The starting design was a 122-residue nanobody (VHH) modelled against a liver-like fatty acid-binding protein from Diabrotica, lying across several of its strands and loops. All structures were computed, and calculation rather than experiment decided whether a substitution strengthened, weakened or maintained binding.

Target sequence: MIPSGSYTVSDKGTFQDYLKAIGYSGDVVIFTLDVIHDGDRFTINEKHGDRVKSTTFTVGEEFDEIIMGKPVPSMASIDNDTLTIKNGDTTKTFTVTPTGLEILYKTQNASGTLIFKKD

Starting design: QVQLQESGGGLVQAGGSLRLSCAASGNTSRINFMGWYRQAPGKEREFVAGIDVFVGTLYADSVKGRFTISRDNAKNTVYLQMNSLKPEDTAVYYCAVEVASDTPGGSNKAYWGQGTQVTVSS

This is the structural model for those sequences.
Amino acid sequence: MIPSGSYTVSDKGTFQDYLKAIGYSGDVVIFTLDVIHDGDRFTINEKHGDRVKSTTFTVGEEFDEIIMGKPVPSMASIDNDTLTIKNGDTTKTFTVTPTGLEILYKTQNASGTLIFKKD
Amino acid sequence: QVQLQESGGGLVQAGGSLRLSCAASGNTSRINFMGWYRQAPGKEREFVAGIDVFVGTLYADSVKGRFTISRDNAKNTVYLQMNSLKPEDTAVYYCAVEVASDTPGGSNKAYWGQGTQVTVSS
């Protein structure tokens, strides 16, 4: 299970290459994730400066995640200590690492990672 | 709440230009994303361009180099400059805005304009 806590991007990994591969050009900022959960109910806060993007969901129950201004039908699942969120045709998989978290973003044709250190 | 007012659509010949605007009013201090989607008849809405606080300026590959998105923060207005227009750009263009929740544990909210028609004739 992913520990509740604060995680900050420590390595952009291959995420910017992933964005390019799926047809976008952008520059990921260094941001912080707050992961907060009680049982199967999660709140994930993405924070940069005074800006916050919050997503709240219950594992196994469909929810909308707002991605680039668009509500996307989404579902979260847990297998062992790994959290996977399916957002339409893409997935993001949160894996605990010795120093924090890794998020793997994946489509049929591309994948990319962001690497976080626990604060 | 956030209200959106779109303008700038119309009919233009291929190769021409149009500039769309979308003005946001209401509780605009928490906007995390402003951008544009489009929908051609019989197709799904598709992303065109956006400005996101976490990823920056984003363009779909189909419009990169031809379209430019910009934002006037004082007016809470996003603009889409569309150059070198093609018949394939014909669609209803929708402004999309994502606003952060002001409630602890609350999720972000999305707001959409009613759309403005862009028609590019050959």

Numbering is sequential along each chain and follows no antibody scheme. In CDR2, Phe54 sat among target Phe31, Glu46, Lys47, His48 and Lys53. Binder Phe33, Tyr37, Phe47 and Leu58 gathered around target Met68. In CDR3, Glu98 formed a salt bridge with target Lys53 and a hydrogen bond to the Gly69 backbone, while binder Gly105, Ser107 and Asn108 bonded along a target strand.

## Mutant 1: F33A

With F33A, the binder was predicted to bind the target far less readily. The CDR1 phenylalanine had covered target Met68 and Gly69, whereas alanine reached only Met68. Binder Phe54 also lost its backbone bond to target Val29. A broad side chain seemed necessary over this loop, and Phe33 stayed.

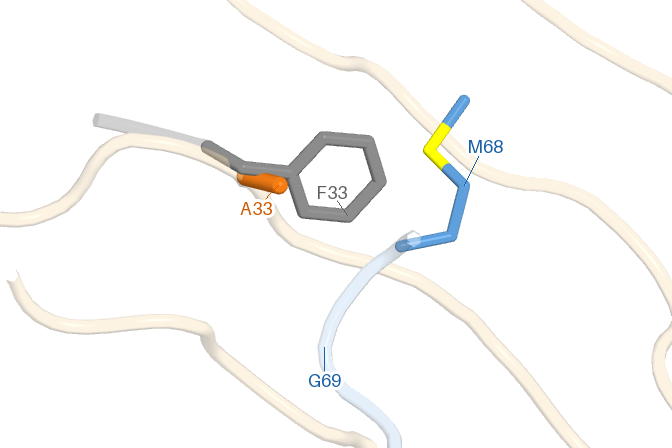
F33A beside target Met68 and Gly69, with the old side chain gray, the new one orange and target residues blue. Dashes in these pictures mark polar contacts in a single prediction; the discussion ignores those that don't recur across predictions.

## Mutant 2: L58D

L58D was computed to be strongly detrimental to binding relative to the incumbent, still the starting design. In CDR2, leucine had rested against target Met68; aspartate instead met Tyr24 and hydrogen-bonded to Ser25. Binder Glu98 lost its salt bridge and its bond to target Gly69. The new polar contacts apparently could not repay these losses, and the substitution was dropped.

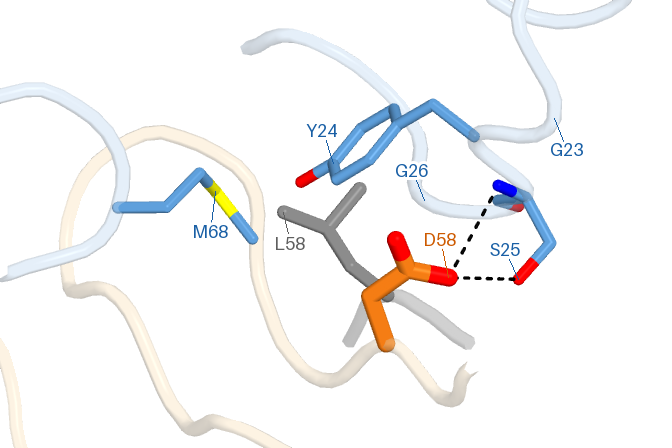
L58D with target Tyr24, Ser25 and Met68.

## Mutant 3: I31V+E98V

For I31V+E98V, the modelled interface bound far worse. In CDR1, Val31 gained a backbone hydrogen bond to target Arg51. Binder Val98 lay against target Ile66 and Gly69 but lacked glutamate's salt bridge and hydrogen bond, and CDR3 lost bonds along the target strand. Removing glutamate was a plausible cause, although the pair could not be separated. Neither was kept.

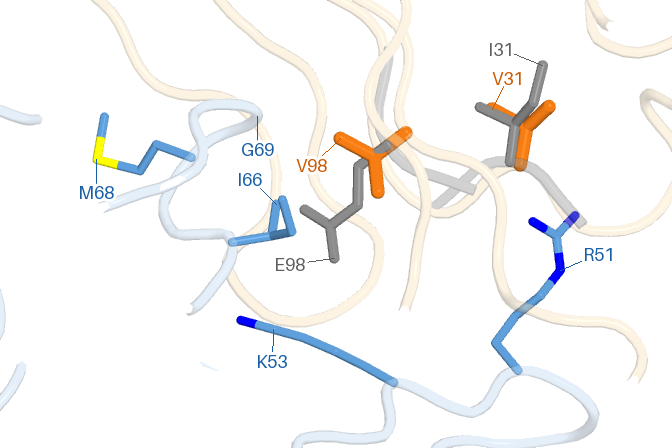
I31V+E98V with target Arg51, Lys53, Ile66 and Gly69.

## Mutant 4: N32F

Carrying N32F, the binder was expected to bind less readily. This CDR1 position exchanged a hydrogen bond to the target Val52 backbone for contact with Lys53, and binder Val55 lost its backbone bond to target Asp27. The ring may have been too bulky beside this strand. The incumbent stood.

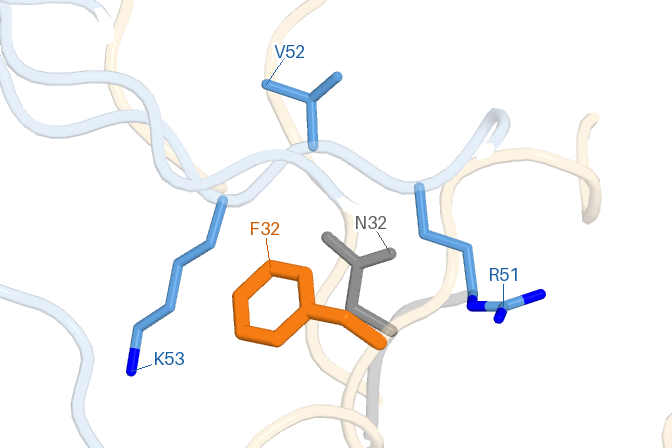
N32F beside target Arg51, Val52 and Lys53.

## Mutant 5: F54Q

F54Q was predicted to harm binding relative to the incumbent. Glutamine preserved the backbone bond to target Val29, still touched Phe31 and hydrogen-bonded to Glu46, but gave up Lys47, His48 and Lys53. Despite its charged residues, this site seemed to prefer a ring, which can lie against the hydrocarbon parts of long side chains. Binder Phe54 was retained.

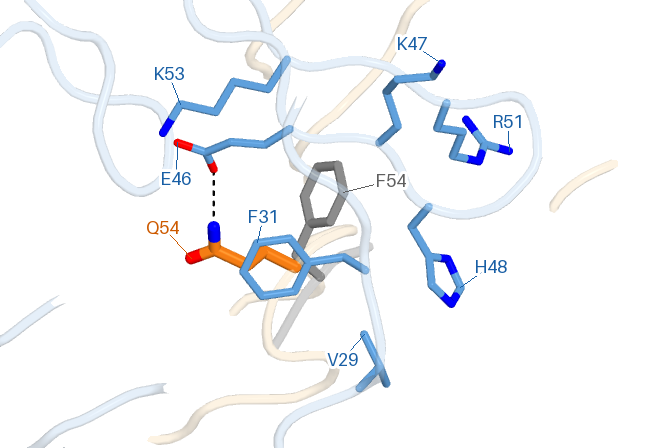
F54Q among target Val29, Phe31, Glu46, His48 and Lys53.

## Mutant 6: S29N+F33W

For S29N+F33W, the computed interface bound better, making it the incumbent. In CDR1, Asn29 lost serine's backbone bond to target Arg51, while Trp33 kept the contacts with target Met68 and Gly69. Binder Val55 gave up its bond to target Asp27 and reached Phe15 and Tyr24. Fuller coverage by the larger ring would fit the alanine result, but neither substitution was tested alone.

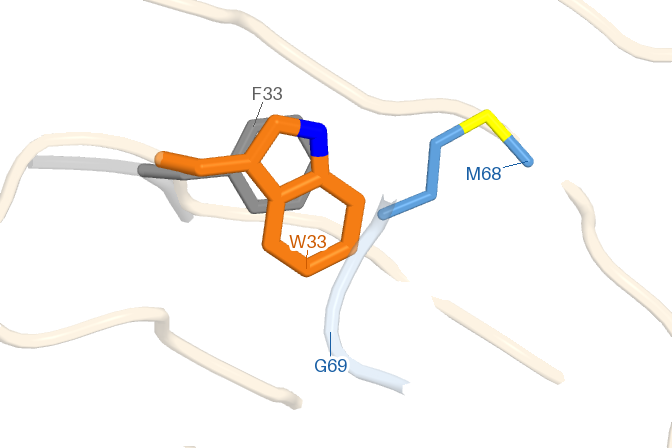
F33W against target Met68 and Gly69.

## Mutant 7: E98L

With E98L, the binder was predicted to engage the target far less readily. In the new incumbent, Glu98 hydrogen-bonded to the backbone of target Met68 and Gly69 and touched Ile66, with no salt bridge. Leucine retained only the Ile66 contact. As with valine, a nonpolar side chain could not supply those hydrogen bonds, which probably explained the loss. Glutamate stayed.

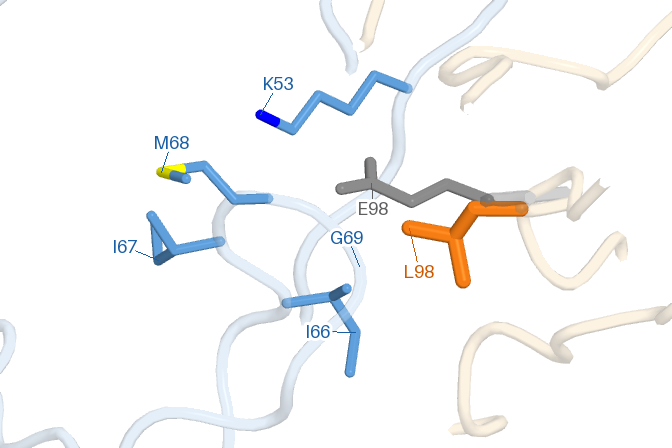
E98L near target Ile66, Met68 and Gly69.

## Mutant 8: V55G

V55G was computed to be roughly neutral for binding and was not adopted. Glycine surrendered valine's contacts with target Phe15, Leu19 and Tyr24, and binder Phe54 lost some of its own. New hydrogen bonds from binder Asp52 to target Tyr24 and from binder Thr57 to target Ser25 may have compensated.

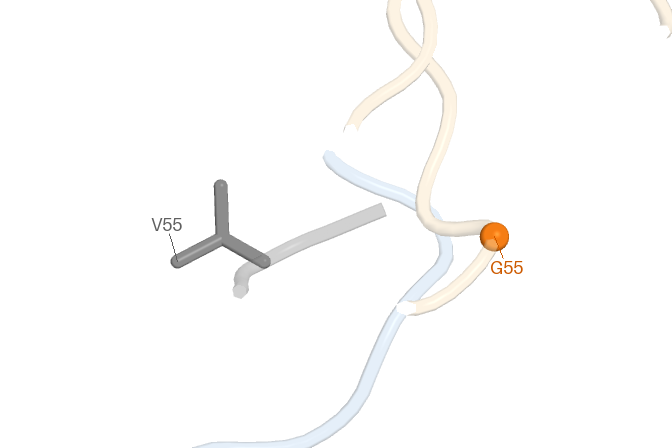
V55G with the old binder laid onto the new pose and no target residue near enough to draw.

## Mutant 9: G56R+A110G

For G56R+A110G, the modelled interface bound far worse. Arg56 in CDR2, like the glycine before it, hardly met the target. In CDR3, Gly110 lacked the methyl group of alanine, which had rested on target Ile66 and Gly69. The binder shifted, breaking hydrogen bonds to target Val29 and Val52. Either substitution could have been responsible, and both were discarded.

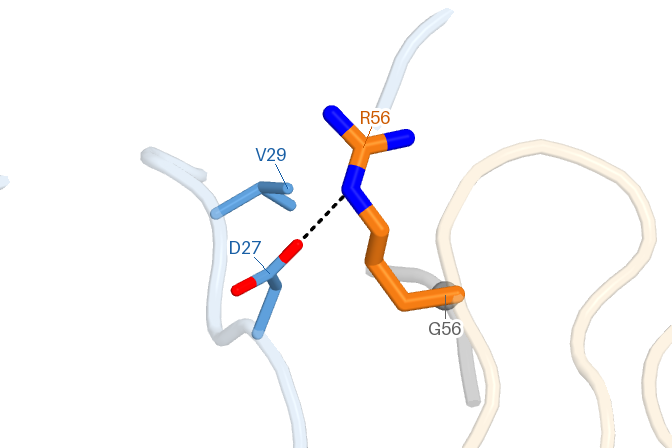
G56R near target Asp27 and Val29, with the old binder laid onto the new pose.

## Mutant 10: N32S

Given N32S, the binder was expected to bind more readily, and it became the incumbent. Serine lost the hydrogen bond to target Val52 and only grazed that strand, while binder Phe54 gained contact with Val52. The contacts did not clearly explain the gain, though this and N32F together suggested that a small residue fitted best.

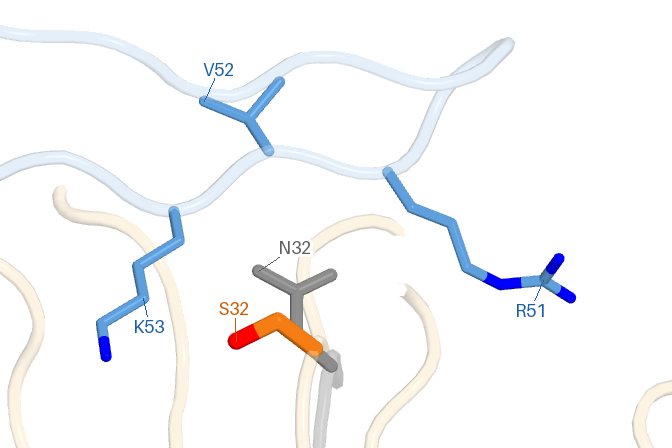
N32S beside target Arg51, Val52 and Lys53.

## Mutant 11: V55F

V55F was predicted to be about neutral for binding relative to the incumbent. Phenylalanine touched the same target residues as valine: Phe15, Leu19 and Tyr24. With glycine also tolerated, this hydrophobic patch seemed to offer little reward for bulk. Valine remained.

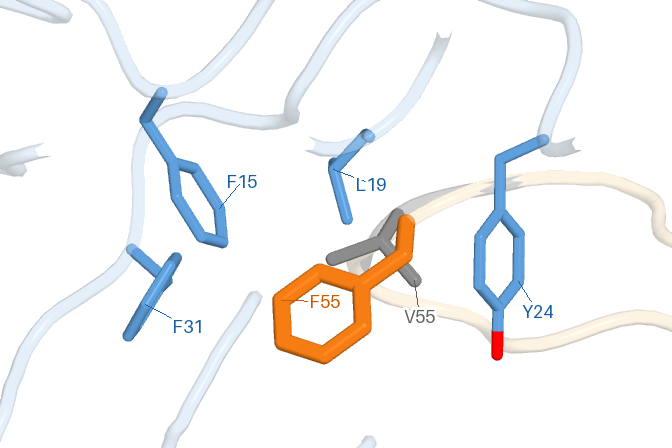
V55F with target Phe15, Leu19, Tyr24 and Phe31.

## Mutant 12: F54M+T57W

For F54M+T57W, the computed interface bound far worse. Binder Met54 reached target Phe15 and kept Phe31 and Glu46, but left Lys47, His48, Val52 and Lys53. Also in CDR2, Trp57 lost threonine's backbone bond to target Ser25 and found little to lie against, and the pose moved. The result echoed F54Q, although tryptophan may have contributed. Neither was carried forward.

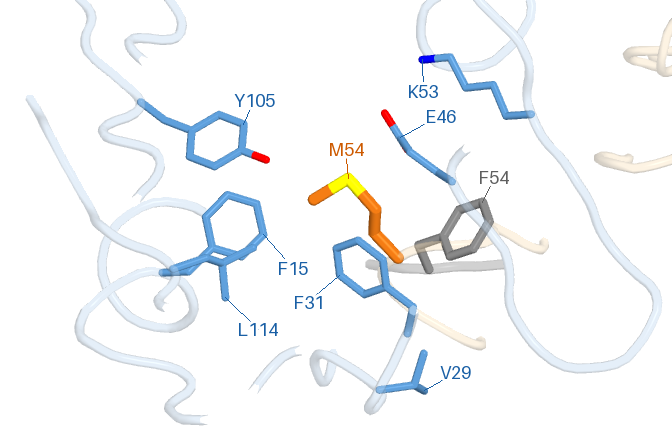
F54M among target Phe15, Val29, Phe31, Glu46 and Lys53.

## Mutant 13: G106D

With G106D, the binder was predicted to bind much as before. Both glycine and aspartate at this CDR3 position only skimmed target Ser54 and Thr56, so the added charge probably had little to act on. The incumbent was unchanged.

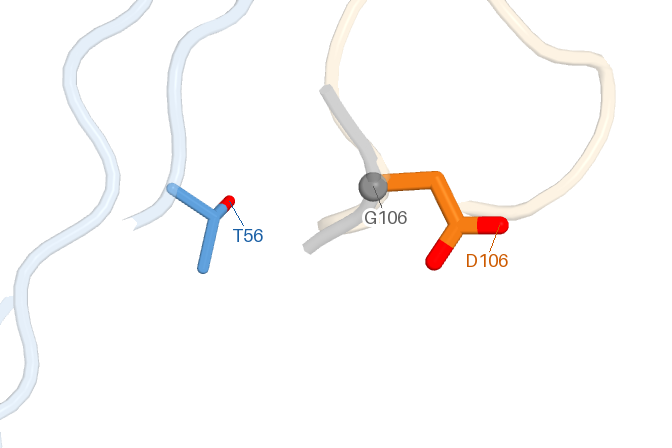
G106D near target Thr56.

## Mutant 14: I31P

I31P was computed to benefit binding and joined the incumbent. Isoleucine had scarcely reached target Arg51; with proline, the backbone hydrogen-bonded to it. Neighbouring binder Arg30 settled against target Asp50 and Arg51, forming a salt bridge with Asp50. Proline restricts the backbone and may have held CDR1 in a suitable shape.

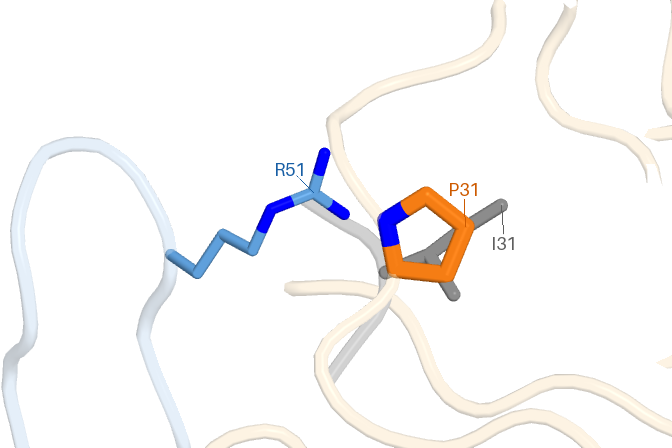
I31P beside target Arg51.

## Mutant 15: P31F

For P31F, the modelled interface bound about the same. The backbone bond to target Arg51 survived, while binder Thr57 lost a hydrogen bond to target Ser25. Proline's rigidity therefore seemed dispensable, with backbone placement probably mattering more than the side chain. Pro31 was kept.

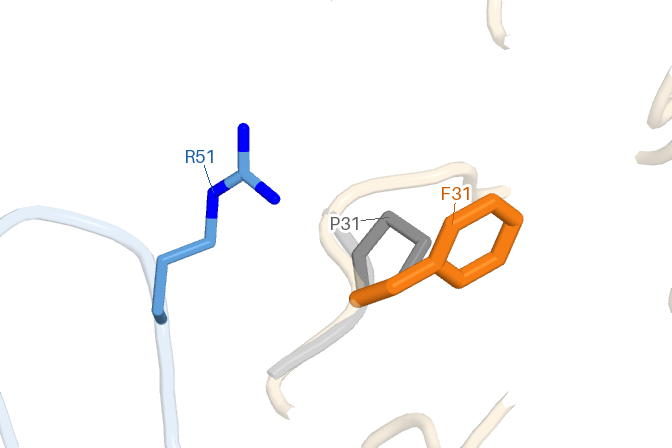
P31F beside target Arg51.

## The best design

Mutant 14, carrying S29N+I31P+N32S+F33W, was the best overall and was predicted to bind far better than the start, with a confidently modelled interface. Every retained substitution lay in CDR1.

Final design: QVQLQESGGGLVQAGGSLRLSCAASGNTNRPSWMGWYRQAPGKEREFVAGIDVFVGTLYADSVKGRFTISRDNAKNTVYLQMNSLKPEDTAVYYCAVEVASDTPGGSNKAYWGQGTQVTVSS

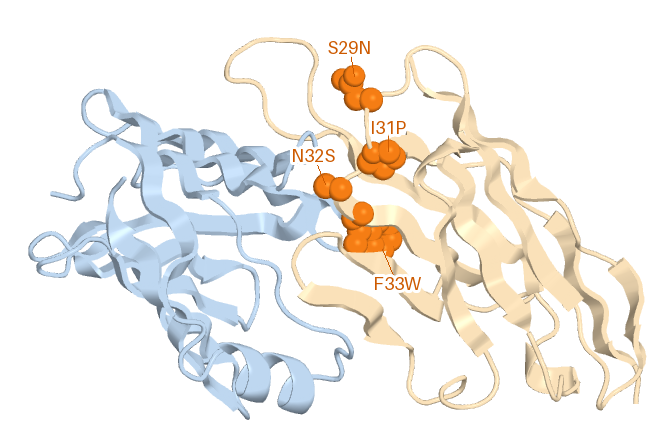
The final complex, with the target pale blue, the binder pale orange and side chains that differ from the start as orange spheres.

## What the target wanted

The predictions favored a binder that enclosed the target's Met68–Gly69 loop with a large aromatic at position 33, a hydrophobic leucine at 58 and a glutamate at 98 to bond with the loop's backbone. They also favored phenylalanine at binder position 54, among target Phe31, Glu46, His48 and Lys53. In CDR1, they preferred a small serine at 32 and either proline or phenylalanine at 31, with the backbone bonded to target Arg51. Binder positions 55 and 106 tolerated the substitutions tried, without gain.

The predictions disfavored alanine at 33, aspartate at 58, a bulky ring at 32, a nonpolar residue at 98 and loss of the ring at 54. Large residues at 56 or 57 and glycine at 110 also warranted caution, although each was tried only as part of a pair.